Student: The target is the glutaredoxin domain of human thioredoxin reductase 3: RRHLVGLIERSRVVIFSKSYCPHSTRVKELFSSLGVECNVLELDQVDDGARVQEVLSEITNQKTVPNIFVNKVHVGGCDQTFQAYQSGLLQKLLQEDLAYD

The starting minibinder is: SDEGLSEEEREELMERVRRLMREAIHAVEVEGDEEKALAIFREIKKKVSYEFMLKAMAELNLMVAGMPRGLRVMELFARFYAAKNQ

A model of the two together, with the target as the first chain:
């Protein structure tokens, strides 16, 4: 749990994914088209993937993949990521100096 | 900070955060006052750890679901956490 939160906090983009999921693929392609490197964790390919997905659900109230975080912010799944892109929010989150604090 | 708080104290803090989030939603949706909403979100950031903030963000997302300006409210909240990674 603390390890997972730390990974999210440290990473510019984290995508919790399954290798066979088309929605996860669409999101990865979006970030690739923007020239953005992502930390991708394929939950179907790690021993504790189900545990990770359960912890993500407890933290974010999202049980599904893809599950996307950008610069500490939970963006959501595929639909939410594309909506954020279309509104300009995703681009703002990717800017590391956007913080008001 | 929420570090070292009892379960009761954490629930009281979350309830206070919920009230602040409702005020910020009202500022954006009804008053059109984004500066007021930003000030409220700044106060929330001062009071909570990052893990607490993730949970608060999930609740805010539910609270604004279906609202015309829901993504804008979420953007204003998130700006305090889209910080430099160092």
């Amino acid at each position: 749990r603390r390890h997972l939160v730390g990974l999210i906090e440290r990473s510019r983009v984290v995508i919790f994914s399954k290798s066979y999921c088309p929605h996860s693929t669409r999101v990865k392609e979006l970030f690739s088209s923007l020239g953005v490197e992502c930390n991708v964790l394929e939950l179907d390919q790690v021993d504790d993937g189900a545990r990770v997905q359960e912890v993500l659900s407890e933290i974010t109230n999202q049980k599904t993949v893809p599950n996307i975080f950008v610069n500490k912010v939970h963006v959501g799944g595929c639909d939410q990521t594309f909506q954020a892109y279309q509104s300009g929010l995703l681009q703002k989150l990717l800017q590391e100096d956007l913080a008001y604090d | 900070s929420d570090e070292g708080l009892s379960e009761e104290e954490r629930e009281e803090l979350m309830e206070r955060v919920r009230r602040l989030m409702r005020e910020a939603i009202h500022a954006v949706e009804v008053e059109g006052d984004e500066e007021k909403a930003l000030a409220i979100f700044r106060e929330i950031k001062k009071k909570v750890s990052y893990e607490f903030m993730l949970k608060a963000m999930a609740e805010l997302n539910l609270m604004v679901a279906g609202m015309p300006r829901g993504l804008r409210v979420m953007e204003l909240f998130a700006r305090f956490y889209a910080a430099k990674n160092q």

Every binding outcome here is judged from a predicted structure, so structures and outcomes alike are computed, not measured.

How do the binder mutations Tyr81Trp, Lys84Asn and Asn85Tyr affect the thermodynamic favourability of binding?

Tutor: It is predicted to go down, so the start remains our reference, the best design so far. Binder Lys84 had packed against target Glu96, their backbones hydrogen-bonded, while Tyr81 and Asn85 grazed target Lys72. The variant cannot be placed reliably, and no single mutation can be blamed.

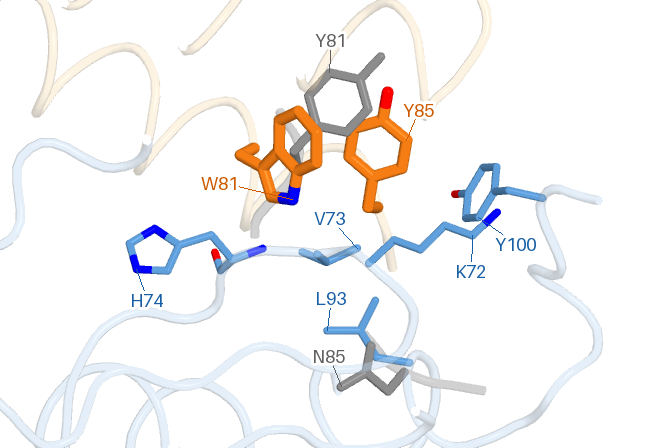
Asn85Tyr and Tyr81Trp near target Lys72, Val73 and Tyr100, with the old binder laid onto the new pose, old side chains gray, new ones orange and target residues blue. In every panel, a dashed line is a polar contact in that particular model; the text counts only contacts that most of the models share.

Student: Is binding impaired by Tyr50Leu with Lys55Leu?

Tutor: Yes, it is predicted to be. In the binder's third helix, Tyr50 had rested on target Val5, Ile8, Glu9 and Lys72, hydrogen-bonding to that lysine's backbone, and Lys55 had brushed target Ile59. Leucine's side chain cannot form that bond, which may contribute, though the new pose is uncertain.

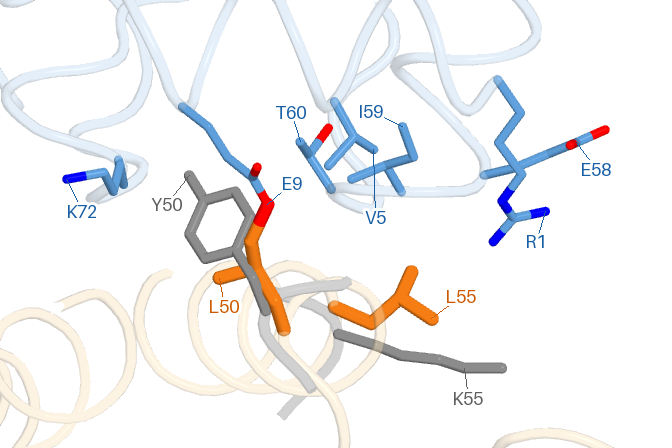
Tyr50Leu and Lys55Leu near target Val5, Glu9, Ile59 and Lys72.

Student: Gain, loss or no change from Asn85His?

Tutor: Essentially no predicted change, so the reference stands. This loop position trades a faint touch on target Lys72 for a hydrogen bond to target Arg12 and packing on Asp97. However, the pose shifts and binder Lys45 and Glu51 lose their salt bridges, perhaps cancelling the benefit.

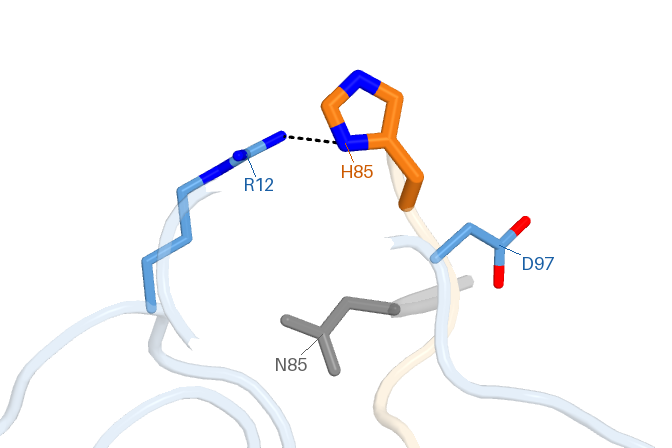
Asn85His with target Arg12 and Asp97, the old binder overlaid on the new pose.

Student: Should the variant with Ala58Leu and Ala82Trp be considered a downgrade?

Tutor: Yes, a predicted downgrade. The binder's alanines had sat against target Thr60 and Leu93, respectively. No dependable pose emerges, possibly because at least one site lacks room for a bulky replacement.

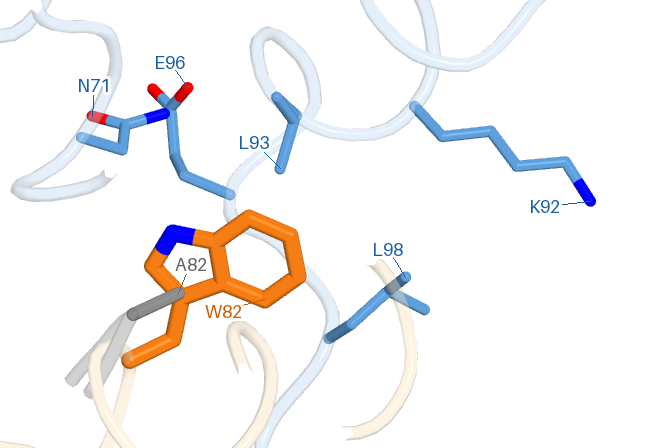
Ala82Trp near target Asn71, Leu93 and Glu96, the old binder overlaid on the new pose.

Student: What is the expected binding outcome of Phe80Val?

Tutor: Likely slightly improved, and it becomes the reference. Phenylalanine in the fourth helix had leaned on target Tyr100, whereas valine makes no lasting contact. Binder Lys55 gains a hydrogen bond to the backbone of target Glu58, so the benefit may be indirect.

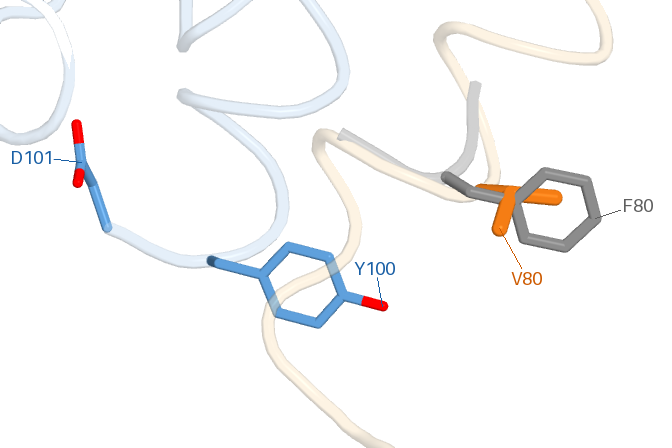
Phe80Val with target Tyr100 and Asp101.

Student: Is binding diminished with Lys55Arg and Leu71His?

Tutor: Yes, diminished in the prediction. Binder Lys55 had bonded to target Glu58 and packed on Ile59, while Leu71 skimmed target Gln83, Ser87 and Leu89. Arginine keeps the charge but changes shape, and histidine adds polarity; without a trustworthy pose, either could be responsible.

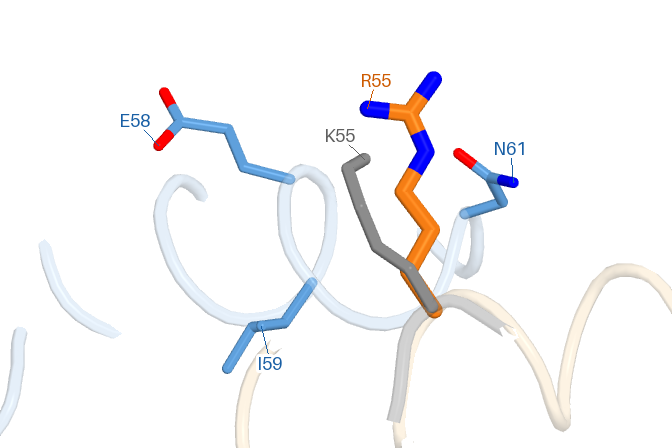
Lys55Arg near target Glu58, Ile59 and Asn61.

Student: How does Tyr50Leu alone affect the favourability of binding?

Tutor: It goes down sharply in the prediction, leaving no reliable pose. This reference apparently depends on tyrosine's broad packing over target Val5, Ile8 and Glu9, its hydrogen bond to the target's Lys72 backbone, or both.

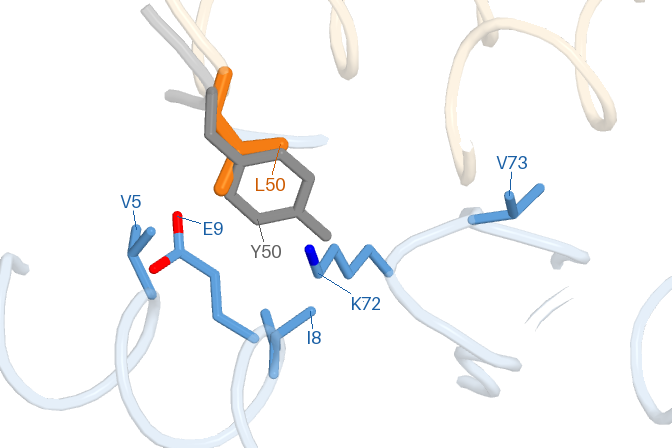
Tyr50Leu beside target Val5, Ile8, Glu9 and Lys72.

Student: Do Asn61Arg, Leu62Gln and Tyr81Met together impair binding?

Tutor: Not at all; predicted binding is greatly enhanced, and all three enter the reference. Binder Asn61 hardly reached target Val75, but the longer arginine hydrogen-bonds to target His74, including its backbone. Binder Gln62 now grazes the target's own Asn61, and Met81 touches target Lys72 more lightly than tyrosine did. Anchoring the His74 strand is a plausible explanation, though this trial does not isolate it.

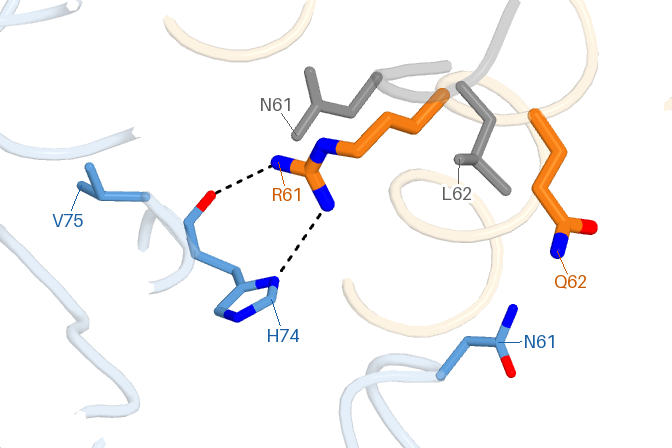
Asn61Arg and Leu62Gln with target Asn61, His74 and Val75.

Student: Gain, loss or no change from Glu23Gln, Tyr50Leu and Phe52Met?

Tutor: No appreciable change is predicted, so none is kept. Binder positions 23 and 52 make no stable target contact either way. Leu50 loses target Ile8 and the backbone bond but still meets Val5, Glu9 and Lys72. Perhaps the new bonds to target His74 make tyrosine dispensable.

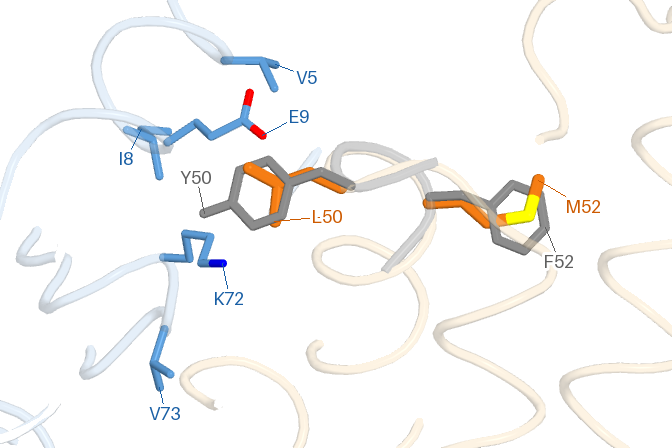
Tyr50Leu and Phe52Met with target Val5, Ile8, Glu9 and Lys72.

Student: Would Tyr50Arg, Ala78Val and Gln86Ile count as a downgrade?

Tutor: Yes, a large computed downgrade, with no credible pose. Binder Ala78 had fitted against target Val73, and Gln86 against target Tyr100. Valine may crowd its site, while arginine would replace the ring covering target Val5 and Ile8 with a positive charge near Lys72.

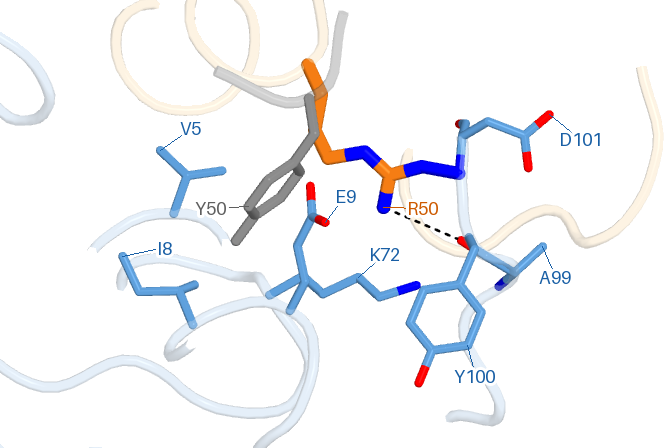
Tyr50Arg with target Val5, Ile8, Glu9 and Lys72.

Student: What should we expect from Val80Leu with Lys84Arg?

Tutor: Binding is likely impaired relative to the reference. Binder Leu80 now just reaches target Tyr100 and Asp101, and position 84 moves from target Ala99 to Leu98. Contacts accumulate along the target's tail, but binder Met57 loses target His74, which may matter more.

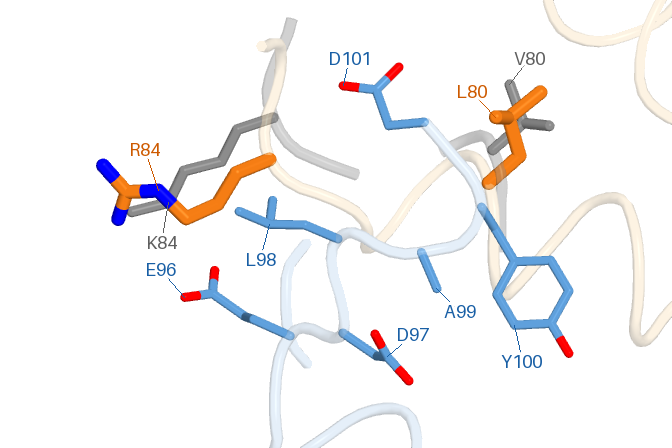
Lys84Arg and Val80Leu near target Leu98, Ala99, Tyr100 and Asp101.

Student: Is binding diminished with Leu54Asn and Arg61Phe?

Tutor: Yes, severely, according to the prediction. Binder Leu54 had nestled against target Ile59 and Phe69, a greasy patch ill suited to asparagine. Phenylalanine, meanwhile, cannot reproduce arginine's hydrogen bonds to target His74. Either change could explain why no convincing pose remains.

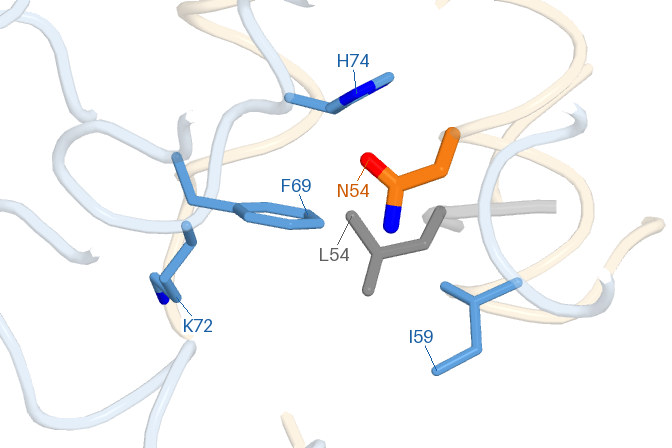
Leu54Asn near target Ile59, Phe69 and His74.

Student: What happens to the favourability of binding with Met81Trp and Ala82Asn?

Tutor: It is computed to fall steeply. Binder Met81 had only brushed target Lys72 and Val73, and Ala82 target Asn71, Val73 and Leu93. Such light contacts explain little; crowding is possible, but the new arrangement is unresolved.

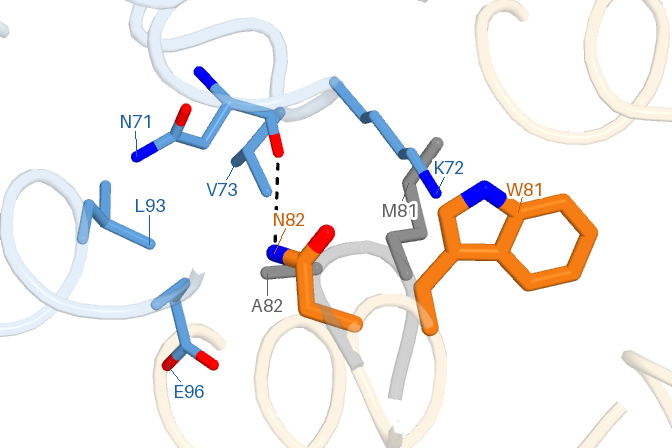
Ala82Asn and Met81Trp near target Asn71, Lys72, Val73 and Leu93.

Student: Is binding impaired by Tyr50Arg with Glu51Leu?

Tutor: Yes, heavily impaired in the prediction, with no settled pose. Binder Glu51 had touched target Val5 and formed a salt bridge with Arg1, which leucine cannot do. Arginine at binder position 50 may again suit the partly hydrophobic site poorly.

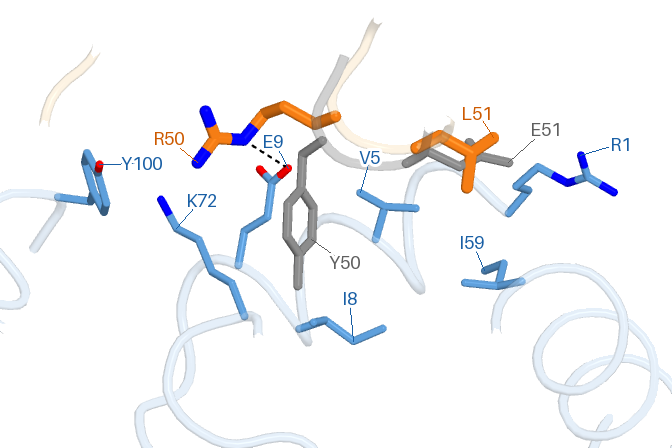
Tyr50Arg and Glu51Leu with target Arg1, Val5, Ile8 and Lys72.

Student: Gain, loss or no change from Glu51Ser with Ala83Asn?

Tutor: A predicted loss. Binder Ser51 keeps target Val5 but gives up the Arg1 salt bridge, while Asn83 adds a hydrogen bond to target Asp101, where alanine only packed. That apparently cannot compensate, especially as contacts with target Ile59 and His74 also thin out.

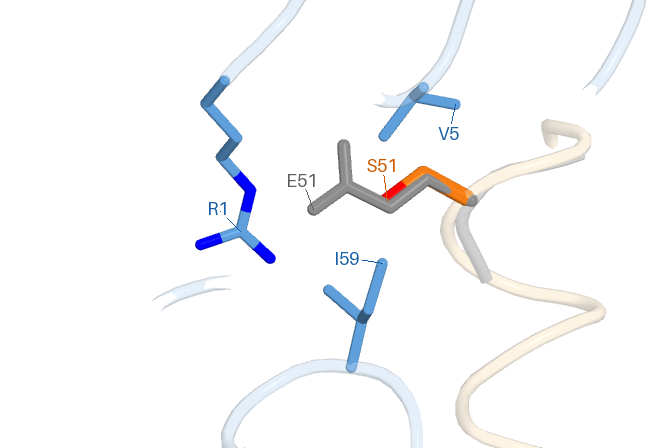
Glu51Ser near target Arg1, Val5 and Ile59.

Student: Should Tyr50Leu with Lys84Pro be considered a downgrade?

Tutor: No, it is modelled as a lateral move, and the reference stays. Binder Leu50 again keeps most of tyrosine's packing without its hydrogen bond. Position 84 exchanges target Ala99 for Glu96, with little apparent net effect.

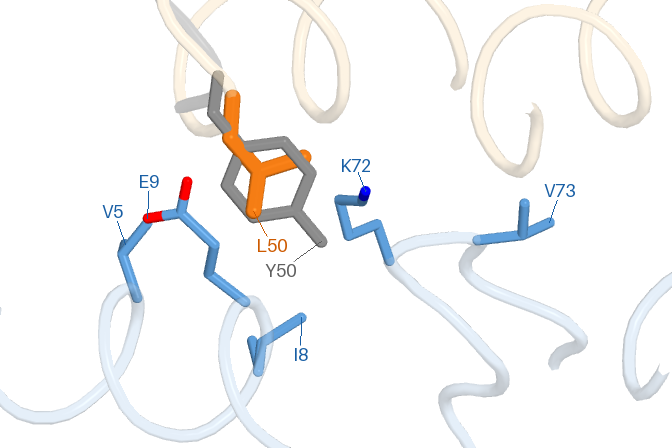
Tyr50Leu among target Val5, Ile8, Glu9 and Lys72.

Student: What is the expected outcome of Tyr50Glu with Lys55Ile?

Tutor: Binding is likely much impaired, and the pose is undetermined. Glutamate would replace the ring with a negative charge beside target Glu9 and hydrophobic Val5. Binder Lys55 had packed on target Ile59 near Arg1, and any relief from removing that like charge seems insufficient.

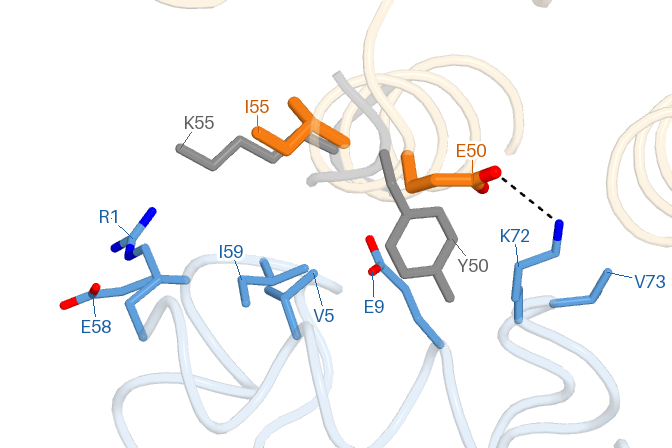
Tyr50Glu and Lys55Ile with target Arg1, Val5, Glu9 and Ile59.

Student: Is binding diminished with Met57Gln and Arg79Met?

Tutor: No, it is predicted to be enhanced, and both join the reference. Binder Met57 had lain against target Val73 and His74; glutamine stays on His74 and hydrogen-bonds to its backbone. Binder Met81 now packs against target Val73. Position 79 has no persistent contact before or after, so glutamine is the likelier contributor, though untested alone.

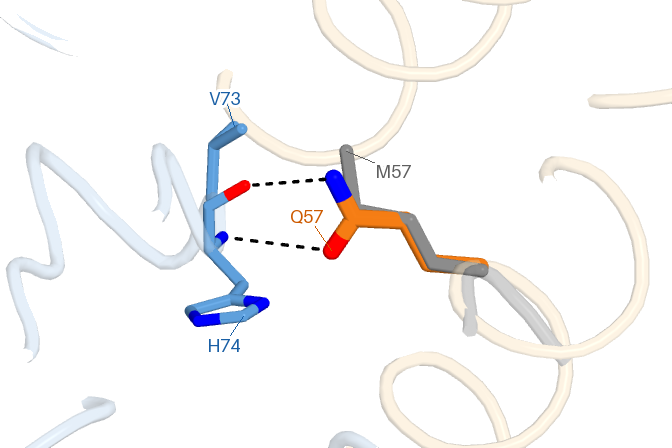
Met57Gln beside target Val73 and His74.

Student: How do His26Arg and Tyr50Leu affect the favourability of binding?

Tutor: It goes up slightly in the prediction, and both are kept. Neither residue at binder position 26 steadily touches the target. Leu50 gives up the backbone bond and target Ile8, but binder Leu54 now covers Ile8, possibly compensating. Neither mutation can take sole credit.

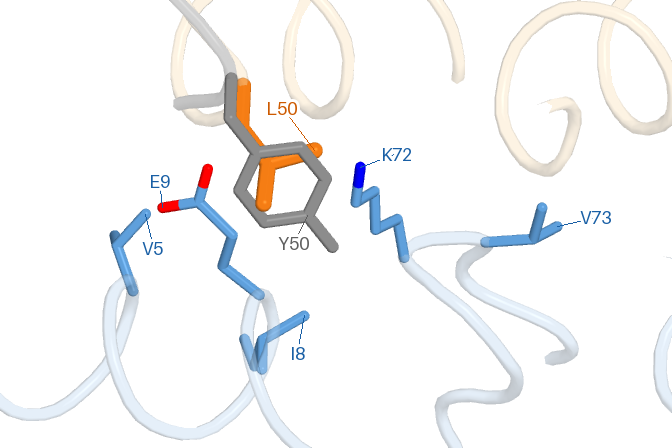
Tyr50Leu with target Val5, Ile8, Glu9 and Lys72.

Student: Which design ranks best overall?

Tutor: That one, with far better predicted binding than the start. It carries His26Arg, Tyr50Leu, Met57Gln, Asn61Arg, Leu62Gln, Arg79Met, Phe80Val and Tyr81Met: SDEGLSEEEREELMERVRRLMREAIRAVEVEGDEEKALAIFREIKKKVSLEFMLKAQAELRQMVAGMPRGLRVMELFAMVMAAKNQ

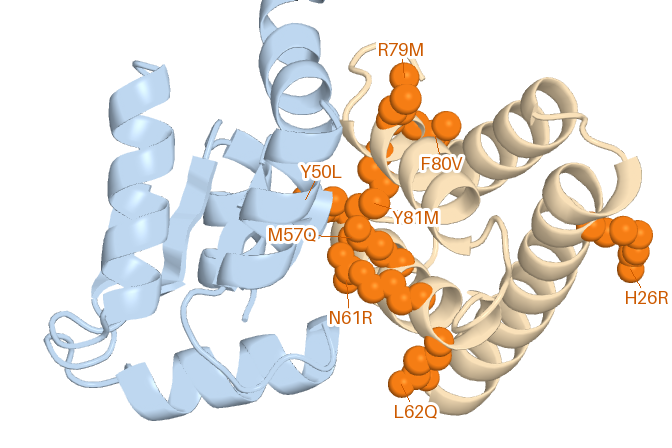
The final complex, target pale blue and binder pale orange, with side chains that differ from the start as orange spheres.

Student: What does this target want from a binder?

Tutor: The predictions favour long, polar side chains at binder positions 57 and 61, here glutamine and arginine, that hydrogen-bond to the target's strand at His74. Around them they favour hydrophobic packing: Leu54 on target Ile8, Ile59 and Phe69, and Ala78 and Met81 on target Val73. Binder Glu51 supplies an acidic partner for target Arg1. Position 50 suits tyrosine, with leucine tolerated only in designs that already have the His74 bonds.

They disfavour variants with a charge at binder position 50, a polar residue at 54, tryptophan at 81, or larger replacements for the alanines at 58, 78 and 82, although each came with other mutations. Extra contacts with the target's tail appear to be a poor trade for a looser hold on His74.